Substitutions in a nanobody against a DUF861 domain-containing protein

The target is a DUF861 domain-containing protein from Alphaproteobacteria: MSTKPVIFSKPDVELSPSPITPQWIIEGKPNARNKILSQSEDQTACTIVWDCTGGKFNWYYDFDETVHFIEGSVTIEDGHSPARTLGPGDVIFFPAGSHAVWTVHGYIRKVAFCRKVLPAPIGTLIKGLRAVKHRLSPPKGEDSLMGAN

The starting nanobody, numbered sequentially rather than by an antibody scheme: QVQLVESGGSLVQPGGSLRLSCAASGRTFWLGGMGWFRQAPGKEREFVAAIRLPSGYTNYADSAKGRFTLSRDNTKNTVYLQMNSLKPDDTAVYYCAAEKFSFIRVGTFEFDYWGQGTQVTVSS

Modelled complex:
Amino acid sequence: MSTKPVIFSKPDVELSPSPITPQWIIEGKPNARNKILSQSEDQTACTIVWDCTGGKFNWYYDFDETVHFIEGSVTIEDGHSPARTLGPGDVIFFPAGSHAVWTVHGYIRKVAFCRKVLPAPIGTLIKGLRAVKHRLSPPKGEDSLMGAN
Amino acid sequence: QVQLVESGGSLVQPGGSLRLSCAASGRTFWLGGMGWFRQAPGKEREFVAAIRLPSGYTNYADSAKGRFTLSRDNTKNTVYLQMNSLKPDDTAVYYCAAEKFSFIRVGTFEFDYWGQGTQVTVSS
């Protein structure tokens, strides 16, 4: 039985146009591009490279997105924390259901890990299973499922 | 596959209100958005409103803004179109539509699934 291959991808690959919907654009003419670098076999997760030229726009998140910035500069506002200017080396997480305003300062390039979130009933079941498993695990130095005597 | 079933279409007087429902069933985990279109006799089908899931971002046609509200039941795969201040020009067959989830297509809609439609008649 052979193992599945590891997929190598460079973040400097050629990207394809991915226009931002006009209704989200606040200022300027930002021009976005992307490319999927890899995708999980069940299609619930992927790694994407994305870039964008200067402009200001809204972004509404339909999936969890972890972003690692690799080039350029952007200011992010989410209405909860003070605005932050981010660049190479910075990492940010956008949970599904969030909203952010992006202000791109000339150019930005990022690698993102994206994940479609499980439906609430399935997520609740997983939490319940973890709680049962944690409860059945022996506590350090004192207790076990049977030792809850 | 996904099946969409509309309900709530009826005859109403001008100025009246009506609530349309669309229930989705089947492989609903993979839905990225749901919305409504309408088609009046002799006219092309036109967009009314749509909502992204789970962000809740909603887009309305100009003809619907201020009078129609699209909402979703958080516990069901059902969207509602609340239509107020109805006019004879709103007479049409209203179609529910849904799109597949996409990591790439964000903020726009490309509808893959369609219901059979429900008739709304606003008589003078």

All structures and binding outcomes here are computed predictions, not laboratory measurements.

Candidate 1 changes the binder's Pro54 to His in CDR2, where the proline rests against target Asp62. Can it out-bind its parent, the starting design, in the prediction?

Result: No, it ties, and the parent stays. Histidine also lies against Asp62 and adds no hydrogen bond, so its polar ring seems to go unused.

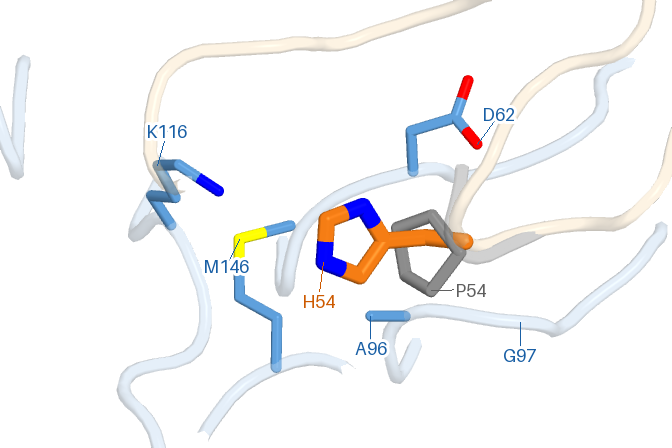
Pro54 to His near target Asp62 and Ala96, with the old side chain gray, the new one orange and target residues blue. Here and below, any dashes link polar atoms that lie close in one sampled model; the text goes by what most predictions agree on, which may be fewer bonds.

Candidate 2 changes Asn59 to Tyr in the binder's CDR2. The asparagine only grazes target Gln23. If built, would this variant be expected to beat the parent?

Result: Probably not; it falls short and is set aside. Tyrosine makes fuller contact with Gln23, which leaves the predicted loss unexplained.

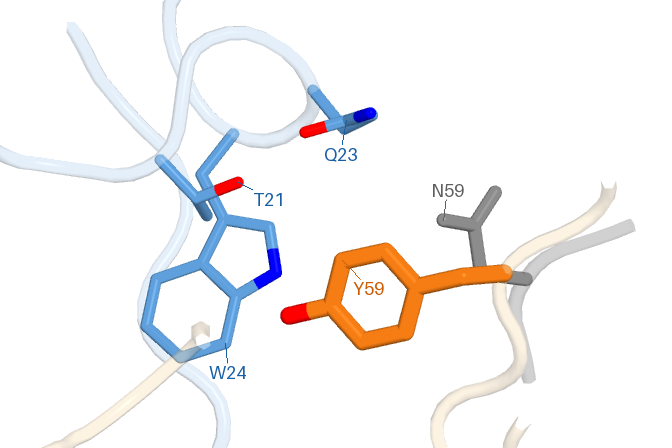
Asn59 to Tyr, with target Thr21, Gln23 and Trp24.

Candidate 3 changes Tyr57 to Gly, removing a CDR2 ring that lies against target Trp24 and Tyr60. What should this do to predicted binding?

Result: Probably weaken it greatly, so the parent stays. Glycine loses Trp24 and scarcely reaches Tyr60. The binder's Arg52, Ser55 and Asn59 gain contacts, but these apparently cannot replace a ring set against two aromatic side chains.

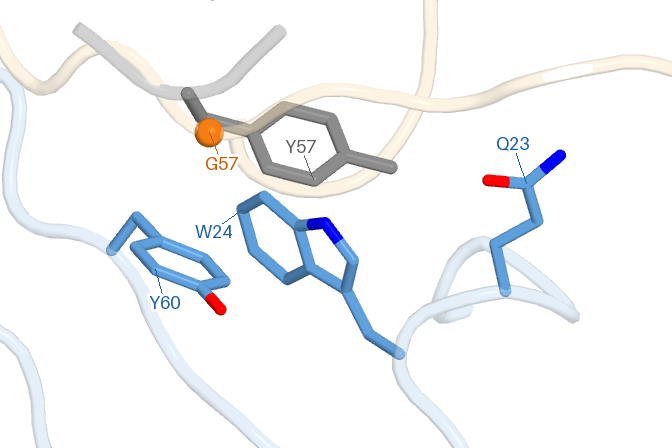
Tyr57 to Gly, with target Trp24 and Tyr60.

Candidate 4 combines Leu53 to Glu and Pro54 to Leu in CDR2 with Phe101 to Asn in CDR3. Leu53 brushes target Asp62, Pro54 rests on it, and Phe101 meets target Phe63 and Lys116. Is binding predicted to drop?

Result: Yes, steeply, and none is kept. Asn101 hydrogen-bonds to Asp62 and Lys116 but gives up the ring's packing, while the binder's Phe29 loses its hold on Lys116. Glu53 also puts a negative charge near Asp62, which Leu54 still touches. Lost packing and charge repulsion are both plausible, but no single substitution can be blamed.

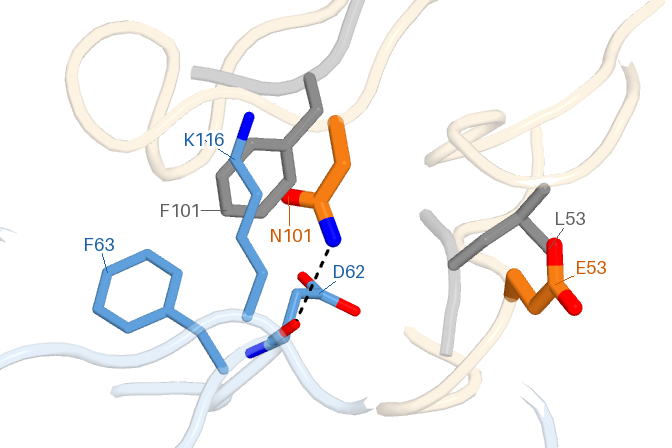
Phe101 to Asn and Leu53 to Glu, with target Asp62, Phe63 and Lys116.

Candidate 5 changes Trp30 to His in CDR1, where the tryptophan covers target Gln43, Thr44 and Lys116. Does it deserve priority when choosing binders to make?

Result: No, predicted binding falls, and Trp30 stays. Histidine keeps only a glancing contact with Lys116. Its smaller ring probably cannot span the patch.

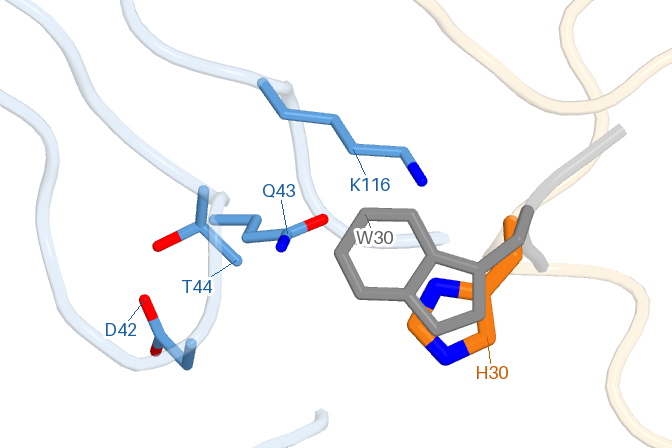
Trp30 to His, with target Gln43, Thr44 and Lys116.

Candidate 6 changes Ile104 to Thr in CDR3, at a contact with target Ile36. Does this affect modelled binding at all?

Result: Not really, and the parent is retained. Threonine still meets Ile36, suggesting that a smaller branched side chain suffices.

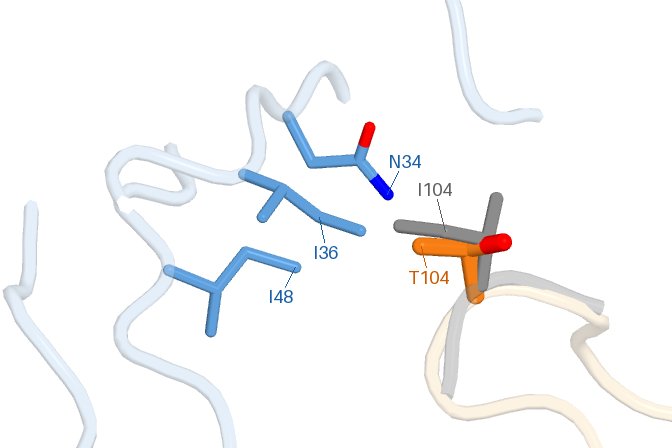
Ile104 to Thr, with target Asn34, Ile36 and Ile48.

Candidate 7 changes Val106 to Gly in CDR3. The valine sits against target Trp24, Trp59 and Phe63. Can this variant outdo the parent in predicted binding?

Result: Yes, it can, and it becomes the parent. The valine's hydrophobic contacts vanish, but Gly106 forms a backbone-to-backbone hydrogen bond with target Thr21, and the backbone of binder Ile104 bonds to target Ser18 and Asn34. Glycine's flexibility and lack of bulk probably let the loop settle closer.

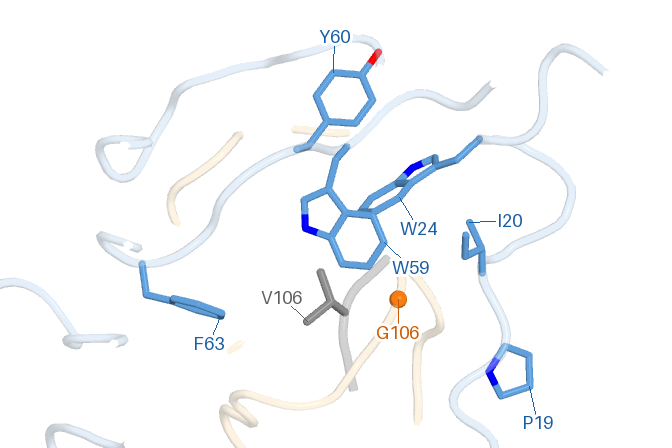
Val106 to Gly, with target Trp24, Trp59 and Phe63.

Candidate 8 changes the neighboring Gly107 to Ser. This glycine lightly touches target Thr21 and Trp24. Once made, would the variant be expected to bind better than the parent?

Result: Probably not; it does worse, and Gly107 stays. Serine contacts both residues and hydrogen-bonds to the Thr21 backbone. However, the bonds from binder Gly106 to Thr21 and binder Ile104 to target Ser18 disappear, as does binder Thr108's contact with Thr21. Even a small side chain seems to displace the loop.

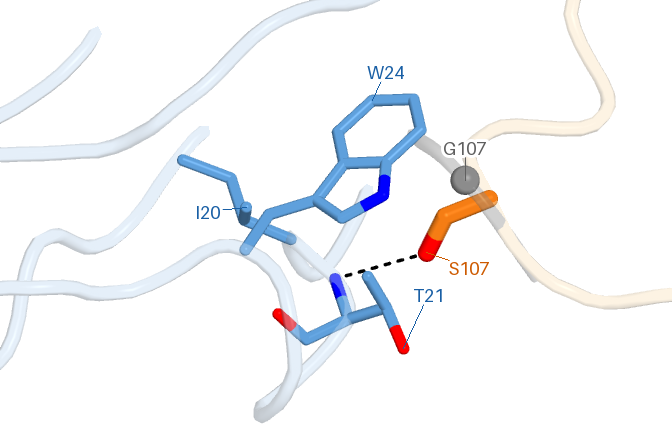
Gly107 to Ser, with target Ile20, Thr21 and Trp24.

Candidate 9 combines Gly32 to Ser in CDR1 with Phe103 to Ser and Arg105 to Glu in CDR3. Gly32 and Arg105 skim target Asp62 and Trp59, respectively, while Phe103 nestles among target Thr44, Ala45, Cys46, Phe63, Cys114 and Arg115. What effect on binding would you expect?

Result: Predicted binding weakens sharply, and all three are discarded. The variant has no reliably modelled placement, so its contacts are unknown. Losing the well-surrounded phenylalanine is a likely cause, but the other substitutions, one a charge reversal, may contribute.

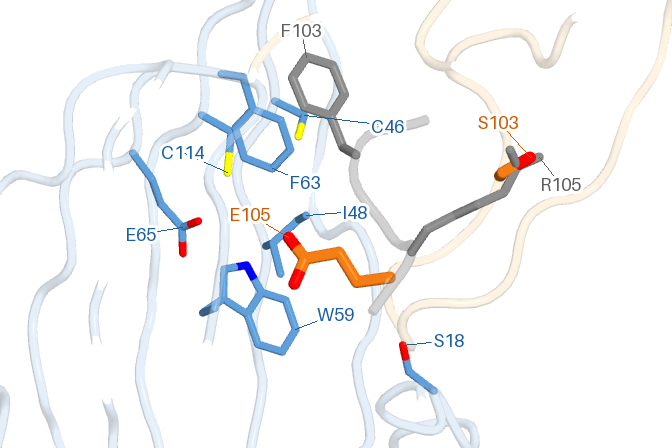
Phe103 to Ser and Arg105 to Glu, laid onto the parent's pose, with target Cys46, Trp59, Phe63 and Cys114.

Candidate 10 changes the binder's Pro54 to Val, again where proline rests on target Asp62. With valine introduced, is binding predicted to fall?

Result: No, it is predicted to rise, and this is the new parent. Val54 keeps Asp62, adds a backbone hydrogen bond to it and reaches target Ala96. Binder Arg52 also lies closer against Asp62, though binder Thr108 loses target Thr21. Since histidine brought no gain, the benefit probably comes from valine's compact shape rather than simply from removing proline.

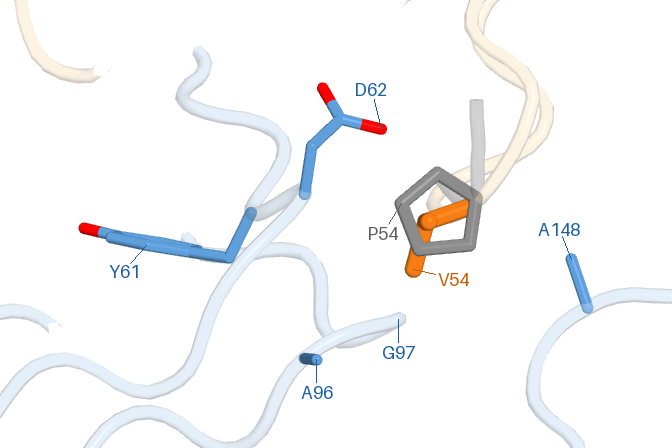
Pro54 to Val, with target Asp62, Ala96 and Gly97.

Candidate 11 combines Leu31 to Met in CDR1, Arg52 to Lys in CDR2 and Ile104 to Thr in CDR3. Leu31 grazes target Lys116, and Arg52 forms a salt bridge with target Asp62. Ile104 touches target Asn34 and Ile36, its backbone bonding to Ser18 and Asn34. Should this variant be prioritized?

Result: Yes, predicted binding rises, and all three pass into the parent. Met31 and Thr104 preserve their predecessors' contacts, and binder Thr108 regains target Thr21. Lys52 touches Asp62 without the salt bridge, and binder Val54 loses its hydrogen bond. These contacts do not explain the gain. Thr104 alone was neutral in an earlier parent, and the credit cannot be assigned.

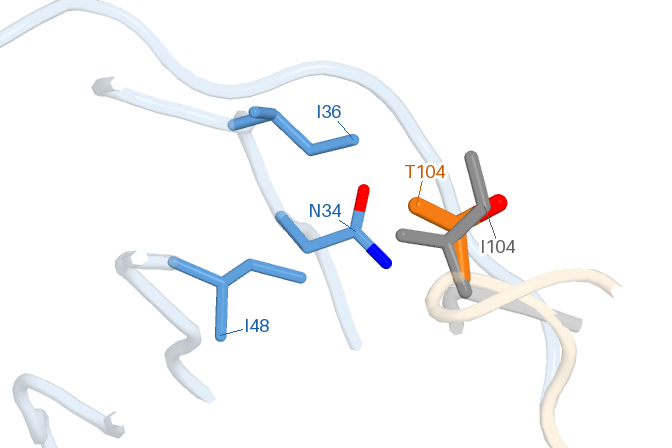
Ile104 to Thr, with target Asn34, Ile36 and Ile48.

Candidate 12 changes the binder's Tyr57 to Pro, replacing the ring that meets target Trp24 and Tyr60. Does this do anything to computed binding?

Result: Yes, it weakens it, so Tyr57 stays. Proline holds on to Tyr60 but, like glycine, loses Trp24. This position seems to need enough reach for both.

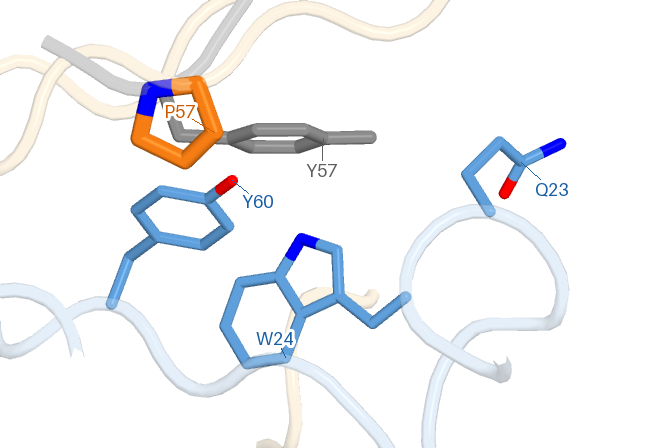
Tyr57 to Pro, with target Trp24 and Tyr60.

Candidate 13 changes Phe29 to Val in CDR1. The phenylalanine touches target Thr44, Lys116, Leu118 and Pro119, and its backbone hydrogen-bonds to Lys116. Can valine beat it in predicted binding?

Result: No, they are about even, and the parent stands. Valine keeps the hydrogen bond and the Pro119 contact, while binder Phe103 picks up Lys116. The ring's wider packing appears dispensable.

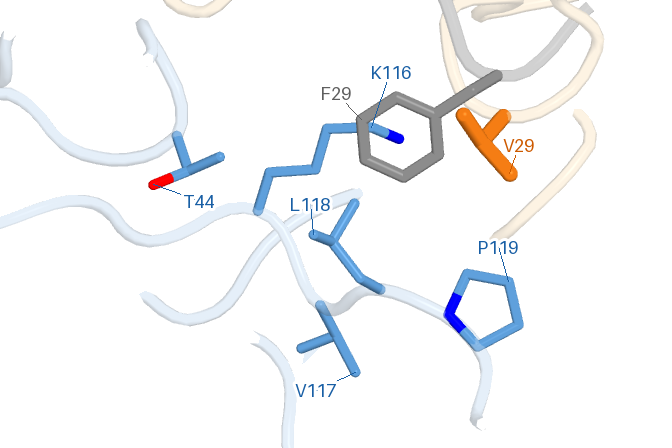
Phe29 to Val, with target Thr44, Lys116, Leu118 and Pro119.

Candidate 14 changes the binder's Phe29 to Asn, putting a polar group in place of that same ring. Would the variant, if built, be expected to surpass the parent?

Result: Probably not; they are roughly level, and Phe29 remains. Asparagine also keeps the Lys116 bond and the Pro119 contact, suggesting that the backbone matters more here than the side chain. Binder Thr104 and Thr108 lose target Asn34 and Thr21, respectively, at no evident net cost.

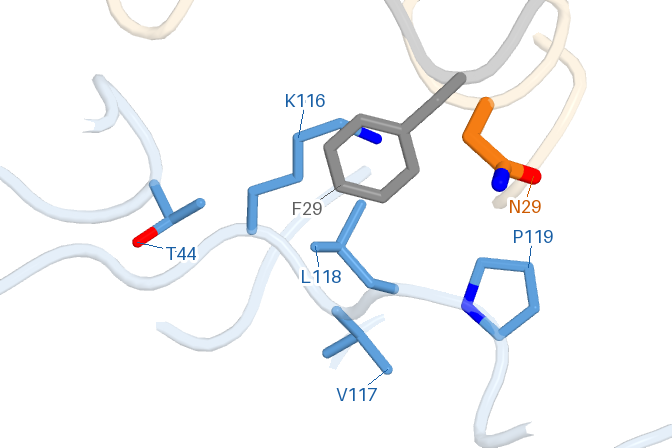
Phe29 to Asn, with target Thr44, Lys116, Leu118 and Pro119.

Candidate 15 changes Gly107 to Glu in CDR3, where the glycine just reaches target Thr21 and Trp24. How would you expect binding strength to respond?

Result: It is predicted to fall greatly, and the substitution is dropped. Glutamate presses against target Trp24 and Trp59, and binder Thr104 loses its backbone bonds to target Ser18 and Asn34. As with serine, added bulk probably shifts the loop, and a charge among aromatic rings may cost still more.

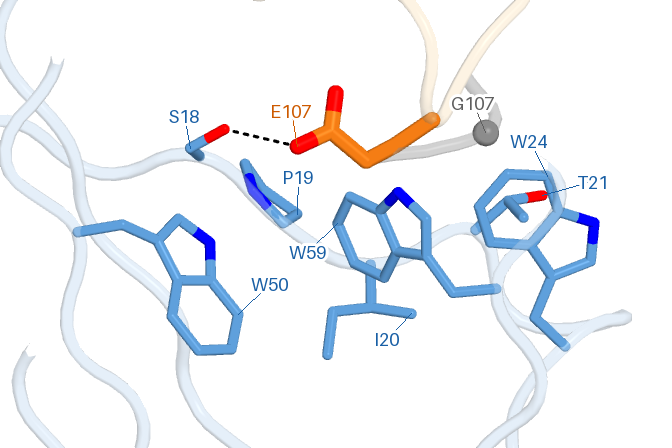
Gly107 to Glu, with target Thr21, Trp24 and Trp59.

The best design is candidate 11, carrying Leu31 to Met, Arg52 to Lys, Pro54 to Val, Ile104 to Thr and Val106 to Gly. Its interface is confidently modelled, and it is predicted to bind far better than the start.

Its sequence is: QVQLVESGGSLVQPGGSLRLSCAASGRTFWMGGMGWFRQAPGKEREFVAAIKLVSGYTNYADSAKGRFTLSRDNTKNTVYLQMNSLKPDDTAVYYCAAEKFSFTRGGTFEFDYWGQGTQVTVSS

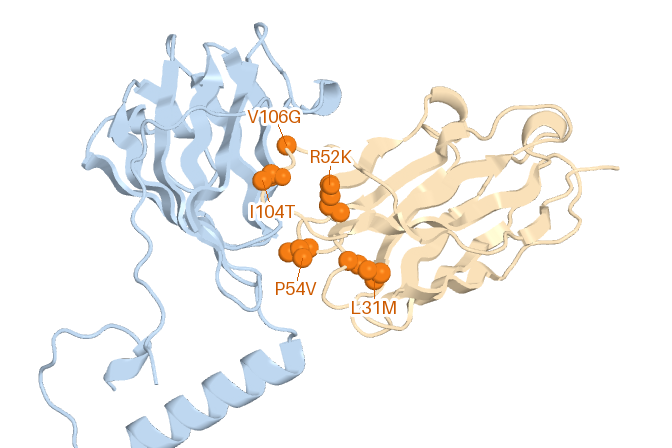
The final complex, with the target pale blue, the binder pale orange and the side chains that differ from the start as orange spheres.

Against this target, the predictions favor large aromatic side chains at binder positions 30 and 57: tryptophan over target Gln43, Thr44 and Lys116, and tyrosine against target Trp24 and Tyr60. Phe101 and Phe103, both touching target Phe63, also look worth keeping, though each was replaced only alongside other substitutions.

In CDR3, the predictions favor glycine at 106 and 107, apparently so the backbone can bond to target Ser18, Thr21 and Asn34. Around target Asp62, they favor a compact valine at binder position 54, beside Ser55 and its hydrogen bonds, while the best design manages without the salt bridge from 52. Binder position 29 tolerates valine or asparagine, and 104 takes isoleucine or threonine.

They argue against shrinking the rings at binder positions 30 and 57, adding a side chain at 107, or placing tyrosine at 59, where extra contact comes with weaker predicted binding.